User: A tyrosine on a loop of this target lies beside an exposed strand edge and a helix, and an antibody Fv is modelled across all three. The target is the large subunit of molybdopterin converting factor from Cyanobacteriota, possibly just one domain of it.

Target sequence: MTFTISLAPIDPEQLQTGLVNSQAGALVVFQGWVRNHNQGKMVTSLEYQVYPELAINEGLKILVEATEKFELHGAVACHRYGHLEIGEIAVWVGTTASHRQAAFAGTEYIIAQIKTRLPIWKKEHYRDYPAVWVNCLDHEHSLNSPP

Starting Fv: VH: QVQLVQSGAEVKKPGSSVKVSCKASGGSFNDHSVGWVRQAPGQGLEWVGSVFPIPGKTNYARKFQGRVTITADKSSNIAYMELTSLRFEDTAVYYCARNGEDNPPIYTSSELKALDVWGQGTTVTVSS VL: QSALTQPPSASGSPGQSVTISCTGTYNDVAYLLGRSWYQQHAGKVPKLMIFEATKRPSGVPDRFSGSKSGNTASLTVSGLQAEDEADYYCSSYDVLKDSFVFGGGTKLTVL

Structure prediction before any mutation:
């Protein structure tokens, strides 16, 4: 299992290679994308800041928890930092399990925990408005917000 | 390049407390965790606990929970370990050490954690 | 007791190779990240010799090498020299406890 914080663009094919397991009957992947809208504003780009070593430690704990809780065969996640353009992958989460229910549950658990536990902040740049910093740790009560 | 300089030796009585400092010079702790490792005379290395200077998150070995407090001041680049209710078996050399790497463009959990920079050690003697 | 087991001693003659083992329990190894090795001369601070099971920090001679197979890591000191006489500790990071774990140490004697 591997958790990554990356300045470079995410390569989904490379991350998925780490999940191959002959005992797995299911693979589930979540990708969070940079959208061109947020709260009625046109978004032009994002910036993420992170405490890297703390984020890695928390990210790894999340993967271990999910693997034990849902009996996963594999778990891999990557979160970007730095500058992102519209349509880039901000976060990638993948799991493998014997059956689909465990893989779905594991992937959902991992992304939910990333959004509430990782020390990551985003700055949204708008076409028509001043840029705003959003603290991702404040998402514990704000479900379904993009990263 | 970065060096960890610890406070001087201490002689303490049973039941008292000790606070050891660890200052980074020639650099800073930055995003690195600071760990504390002790070694009793003629014994091996034993993990005490750690702190991430920002946001101040700590972790203590179960053996020391309730008796140890580890703190850090990022502005001064000083970390502290305080051990209370001292016993004779707490007689040891106490080391601070830095965990992590300098500024890679990619951070991954598959890259191994290691204590790459060590302080010179602080001898704590507990005697009556 | 440590989750990492080392032999308490090892020895060799100058010019020989010596291998020191470091074995975790099966359950603990699943959550133990990496393997590092520290050299400690008598009365000195520990020095990192190997990290990530096989990598050497800058300034560590290439006669120090590390390997890992399953739950067992090994430190090999080739071309043994008198100054290699020291205590050697293996270590891993325990993800569940968020802590470093040390083996009991191996006293290497150069005969």
């Amino acid at each position: 299992m591997t958790f990554t914080i990356s300045l470079a663009p995410i390569d989904p094919e490379q991350l998925q290679t780490g999940l191959v397991n002959s005992q797995a009957g299911a693979l589930v992947v979540f990708q969070g994308w940079v959208r061109n809208h947020n709260q009625g504003k046109m978004v032009t780009s994002l910036e993420y800041q992170v405490y890297p070593e703390l984020a890695i430690n928390e990210g790894l704990k999340i993967l271990v928890e999910a693997t034990e809780k849902f009996e996963l065969h594999g778990a891999v996640a990557c979160h970007r930092y730095g500058h992102l353009e519209i349509g880039e992958i901000a976060v990638w989460v993948g799991t493998t399990a014997s059956h689909r229910q465990a893989a779905f549950a594991g992937t959902e658990y991992i992304i939910a925990q990333i959004k509430t536990r990782l020390p990551i902040w985003k700055k949204e740049h708008y076409r028509d408005y001043p840029a705003v910093w959003v603290n991702c740790l404040d998402h514990e009560h704000s479900l379904n917000s993009p990263p | 390049q970065v060096q960890l300089v610890q406070s001087g030796a201490e002689v303490k009585k049973p039941g008292s407390s000790v606070k050891v400092s660890c200052k980074a010079s020639g650099g800073s702790f930055n995003d690195h965790s600071v760990g504390w490792v002790r070694q009793a005379p003629g014994q091996g290395l034993e993990w005490v606990g750690s702190v991430f200077p920002i946001p101040g998150k700590t972790n203590y070995a179960r053996k020391f929970q309730g008796r140890v407090t580890i703190t850090a001041d990022k502005s001064s680049n000083i970390a502290y370990m305080e051990l209370t209710s001292l016993r004779f078996e707490d007689t040891a050399v106490y080391y601070c050490a830095r965990n992590g790497e300098d500024n890679p463009p990619i951070y991954t959990s598959s890259e191994l954690k290691a204590l790459d920079v060590w302080g010179q050690g602080t001898t704590v003697t507990v005697s009556s | 007791q440590s989750a990492l087991t080392q032999p308490p001693s090892a020895s060799g003659s100058p010019g020989q190779s010596v291998t020191i083992s470091c074995t975790g329990t099966y359950n603990d190894v699943a959550y133990l990240l990496g393997r590092s090795w520290y050299q400690q001369h008598a009365g000195k601070v520990p020095k990192l010799m190997i990290f990530e099971a096989t990598k050497r920090p800058s300034g560590v001679p290439d006669r120090f090498s590390g390997s890992k197979s399953g739950n067992t890591a090994s430190l090999t000191v080739s071309g043994l020299q008198a100054e290699d006489e020291a205590d050697y500790y293996c270590s891993s990071y325990d993800v569940l406890k968020d802590s470093f774990v040390f083996g009991g140490g191996t006293k290497l004697t150069v005969l």

How do the two meet?

Advisor: That tyrosine is target Y81. Heavy CDR-H3 rests against it while pairing with the backbone of target F3, I5 and L7. Heavy CDR-H2 meets target Y51 and the first turns of the helix, and the light chain covers the later turns. Numbering is sequential along each chain, and binder residues are marked heavy or light. All the structures and outcomes here are computed predictions, untested by experiment.

User: What does heavy K57S do?

Advisor: It is predicted to bind worse than the starting design, which stays the template, meaning the best design so far. Heavy K57 in CDR-H2 forms a salt bridge with target E58, although it also sits near the positive target K61. The serine variant has no reliable pose, so it is only an inference that the bridge is worth more than the repulsion costs.

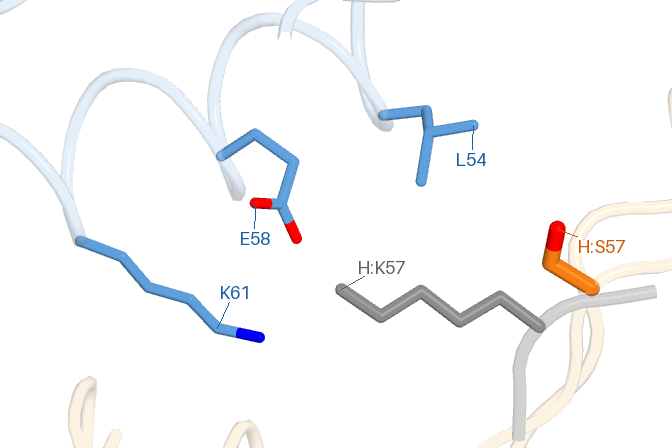
Heavy K57S near target L54, E58 and K61, with the old side chain gray, the new one orange and target residues blue. Throughout, dashed lines are the polar contacts of just the one model drawn; the discussion ignores those that don't recur across predictions.

User: And light V95G?

Advisor: This variant scores below the template. Light V95 in CDR-L3 nestles against target L60, K61 and V64 on the helix. Glycine would presumably leave that largely nonpolar patch uncovered, though the variant cannot be placed with confidence.

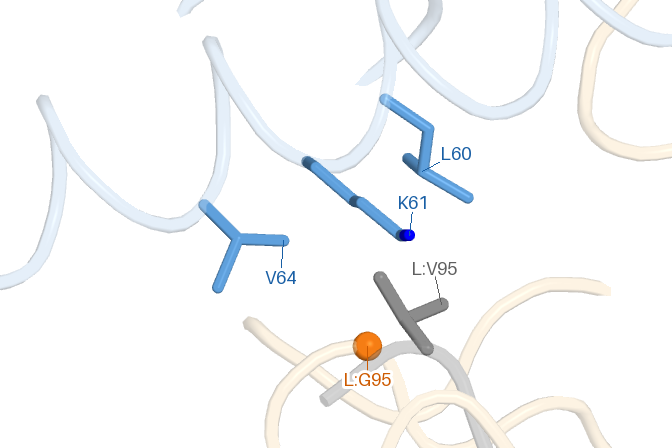
Light V95G beside target L60, K61 and V64.

User: How does heavy T108D fare?

Advisor: The calculation disfavors it. Heavy T108 leans on target T4, within the stretch of CDR-H3 that follows the target's strand. Aspartate adds a charge and suits an extended backbone less well than branched threonine. Either could matter, but the new pose is too uncertain to tell.

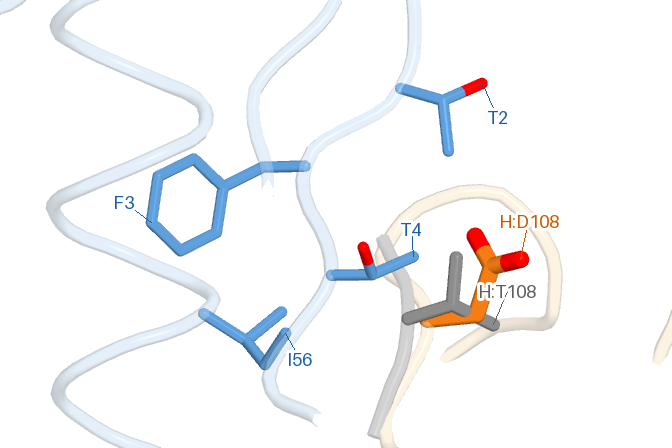
Heavy T108D with target T2, F3, T4 and I56.

User: What about heavy P105N?

Advisor: It is inferior by the score. Heavy P105 in CDR-H3 lies against target L7, and its backbone hydrogen-bonds to the L7 backbone and to target Y81. Asparagine is more polar and flexible and may loosen this arrangement, although no dependable pose shows it.

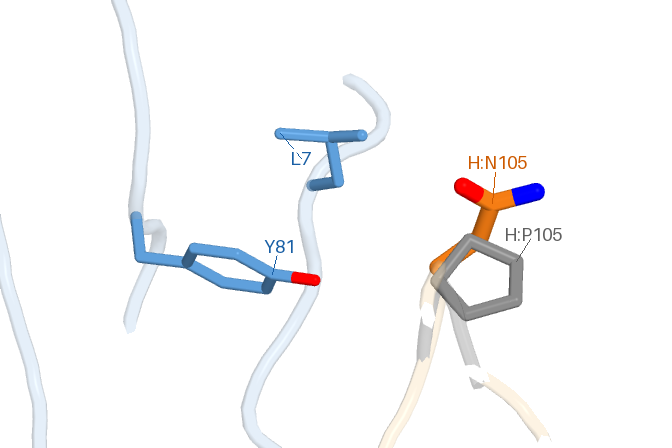
Heavy P105N next to target L7 and Y81.

User: And heavy P105Y, at the same position?

Advisor: Tyrosine is also computed to be unfavorable, again without a trustworthy pose. It offers ample surface for packing, which suggests that proline contributes something else, perhaps its compact shape or its restraint on the backbone.

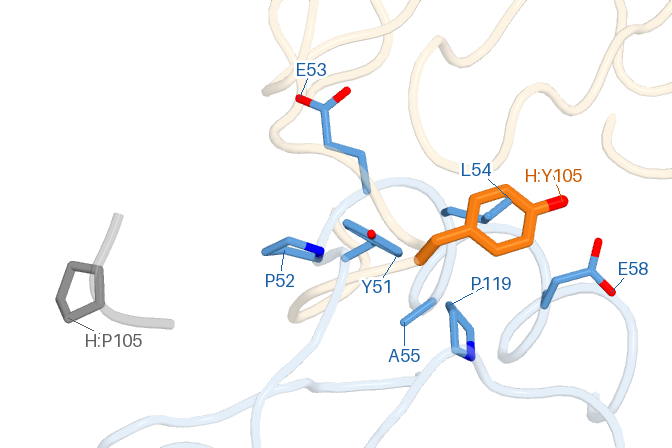
Heavy P105Y laid onto the earlier design's pose, with target residues including Y51, P52, E53 and L54.

User: What happens with heavy I54G?

Advisor: It is predicted to bind far better and becomes the template. Heavy I54 in CDR-H2 presses against target Y51, whereas glycine only grazes it. Elsewhere, the backbone of heavy P104 gains a hydrogen bond to target Y81, and light D98 stops packing against target K61. Less local contact thus accompanies a large gain. Possibly the isoleucine's bulk holds the binder off a better fit, or glycine lets the loop bend more comfortably.

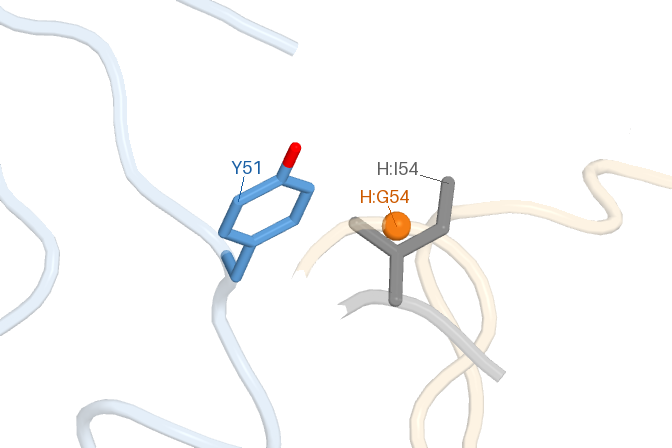
Heavy I54G beside target Y51.

User: What does light A30R change?

Advisor: It scores about level with the template and is not carried forward. Neither alanine nor arginine keeps a lasting contact with the target from this CDR-L1 position, so the added charge seems to find no partner.

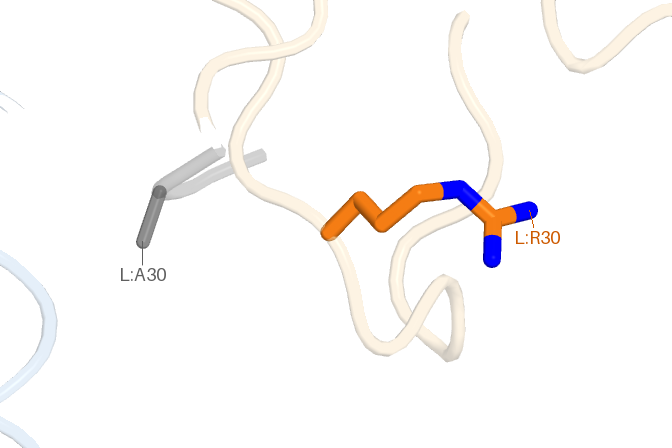
Light A30R, with the old binder laid onto the new pose and no target residue near enough to draw.

User: How about heavy Y107N?

Advisor: The variant is predicted to bind worse. Heavy Y107 in CDR-H3 pairs its backbone with target I5 and settles among target I5, P52, I56 and Y81. Asparagine scarcely reaches I5. The hydrogen bonds from heavy P104 to target Y81 and from heavy P105 to target L7 also disappear, as does the packing of heavy L112 against target I56. New contacts between heavy N99 and target E53 do not make up for this. The aromatic ring probably anchors the surrounding loop as well as covering a hydrophobic patch.

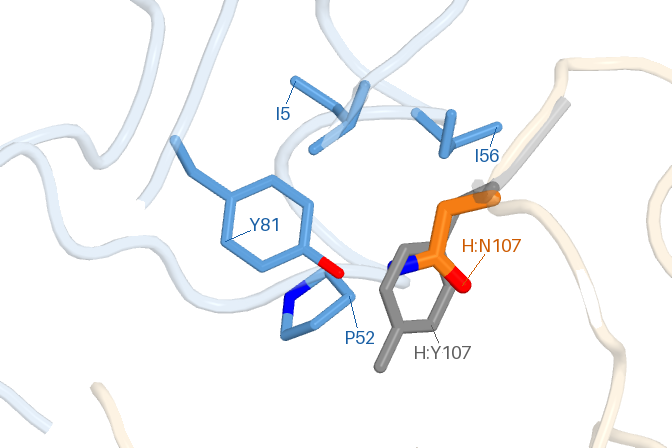
Heavy Y107N among target I5, P52, I56 and Y81.

User: And the same exchange in the other chain, light Y31N?

Advisor: This one is favored by the calculation and joins heavy I54G in the template. Light Y31 in CDR-L1 lies against target V64 and E68 and hydrogen-bonds to E68, while asparagine merely brushes V64. The contacts do not explain the gain. The ring may be awkward to accommodate at this end of the helix, but that is conjecture.

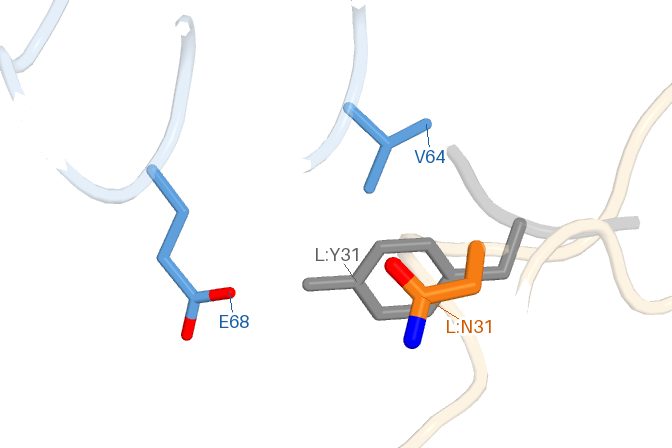
Light Y31N near target V64 and E68.

User: What comes of heavy D31L?

Advisor: It scores below the template. Heavy D31 in CDR-H1 touches target P52, and leucine reaches both P52 and target Y51. The extra packing brings no net benefit, perhaps because this spot suits a small polar group or because bulk beside target Y51 is unwelcome.

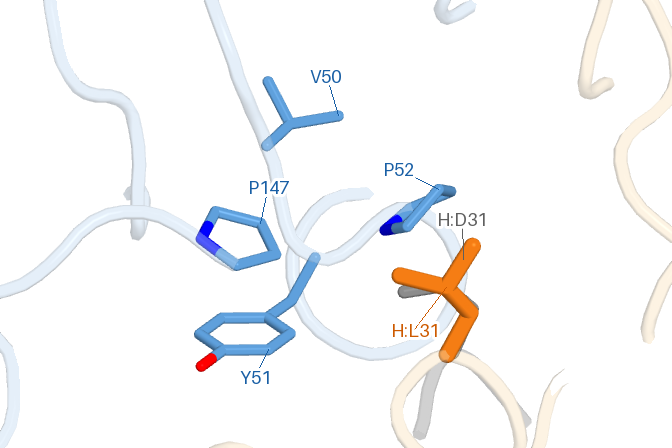
Heavy D31L with target V50, Y51, P52 and P147.

User: What is the result for heavy P105L?

Advisor: It is computed to be strongly unfavorable. Leucine keeps both the packing and the backbone pairing with target L7, but the backbone hydrogen bond to target Y81 is lost. A new salt bridge between heavy K113 and target E53 does not rescue it. With asparagine, tyrosine and leucine all falling short, the likely lesson is that proline shapes the backbone to meet target L7 and Y81 together.

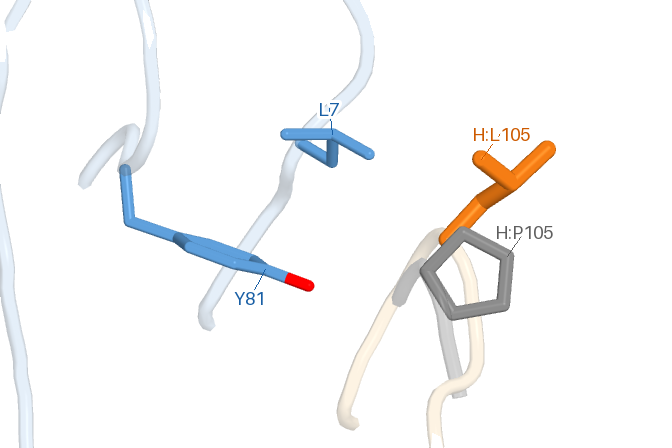
Heavy P105L beside target L7 and Y81.

User: What if heavy G54I puts the isoleucine back?

Advisor: That variant is far inferior by the score, so glycine stays. Isoleucine restores the packing against target Y51 that glycine hardly makes, and heavy N99 gains a hydrogen bond to target E53. However, heavy P55 no longer packs against target Y51, nor heavy K57 against target L54. This supports the idea that glycine lets its CDR-H2 neighbors lie closer to the target.

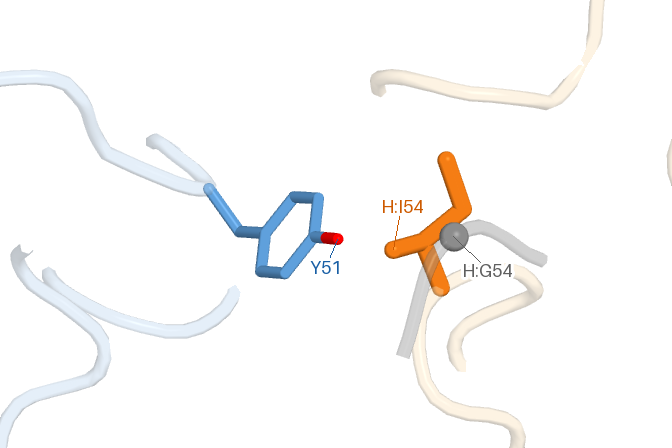
Heavy G54I next to target Y51.

User: How does heavy H32F compare?

Advisor: It is disfavored by the calculation. Heavy H32 in CDR-H1 hydrogen-bonds to target E53 in the starting design, but in the template it only skims that residue, as does phenylalanine. The contacts leave the drop unexplained, though a polar ring may be the better neighbor for a carboxylate.

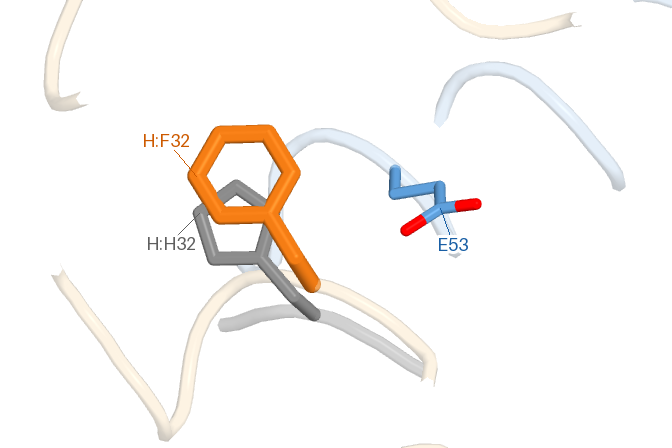
Heavy H32F near target E53.

User: And heavy N30D?

Advisor: It is predicted to bind far worse. Heavy N30 in CDR-H1 has only a glancing contact with target Y51, and aspartate has no persistent contact at all. The hydrogen bond from heavy P104 to target Y81 is lost too. So little direct contact hardly accounts for so large an effect. The new negative charge may shift the loops or be repelled by the acidic start of the target helix.

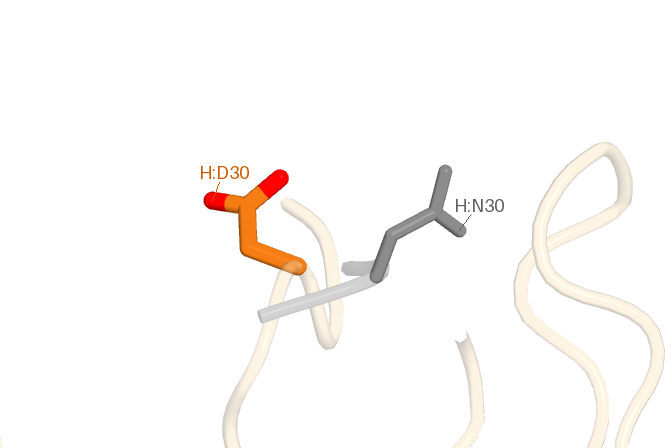
Heavy N30D, with no target residue close enough to be drawn.

User: What does heavy S109A do?

Advisor: The replacement is computed to be unfavorable. Heavy S109 in CDR-H3 hydrogen-bonds to the backbone of target F3 through both its own backbone and its hydroxyl. Alanine keeps serine's packing against target L60 but loses both bonds, while heavy T108 picks up contact with target T4. The hydroxyl appears to hold this end of the strand pairing in place.

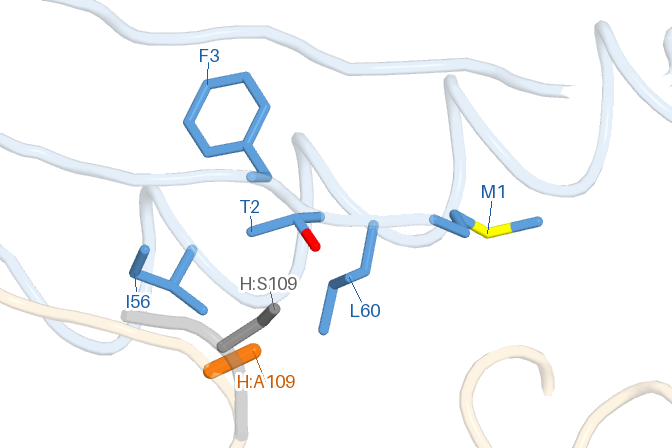
Heavy S109A with target M1, T2, F3, I56 and L60.

User: Which design is best overall?

Advisor: The template carrying heavy I54G + light Y31N, which is predicted to bind far better than the start and has a confidently modelled interface.

Final Fv: VH: QVQLVQSGAEVKKPGSSVKVSCKASGGSFNDHSVGWVRQAPGQGLEWVGSVFPGPGKTNYARKFQGRVTITADKSSNIAYMELTSLRFEDTAVYYCARNGEDNPPIYTSSELKALDVWGQGTTVTVSS VL: QSALTQPPSASGSPGQSVTISCTGTYNDVANLLGRSWYQQHAGKVPKLMIFEATKRPSGVPDRFSGSKSGNTASLTVSGLQAEDEADYYCSSYDVLKDSFVFGGGTKLTVL

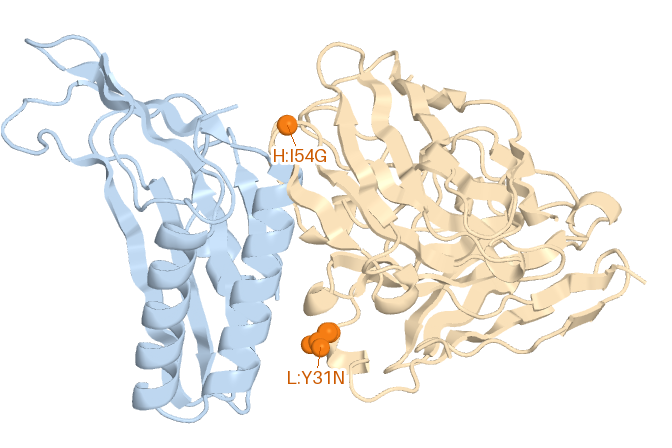
The whole final complex, with the target pale blue, the binder pale orange and the replacements heavy I54G + light Y31N as orange spheres.

User: So what does this target want from a binder?

Advisor: The predictions favor a CDR-H3 that pairs with the backbone of target F3, I5 and L7 while engaging target Y81. That calls for rigid proline at heavy 105, an aromatic ring at heavy 107, threonine over aspartate at heavy 108 and a small hydroxyl side chain at heavy 109. Along the helix, they favor a positive heavy K57 opposite target E58 and a nonpolar light V95 against target L60 and V64.

Smaller residues score better at two places: glycine at heavy 54, beside target Y51, and asparagine at light 31, beside target V64. Light 30 appears indifferent to alanine or arginine. The predictions advise against large aliphatic side chains at heavy 31 or 54, a negative charge at heavy 30, phenylalanine at heavy 32, and replacements that break the backbone hydrogen bonds between CDR-H3 and the target.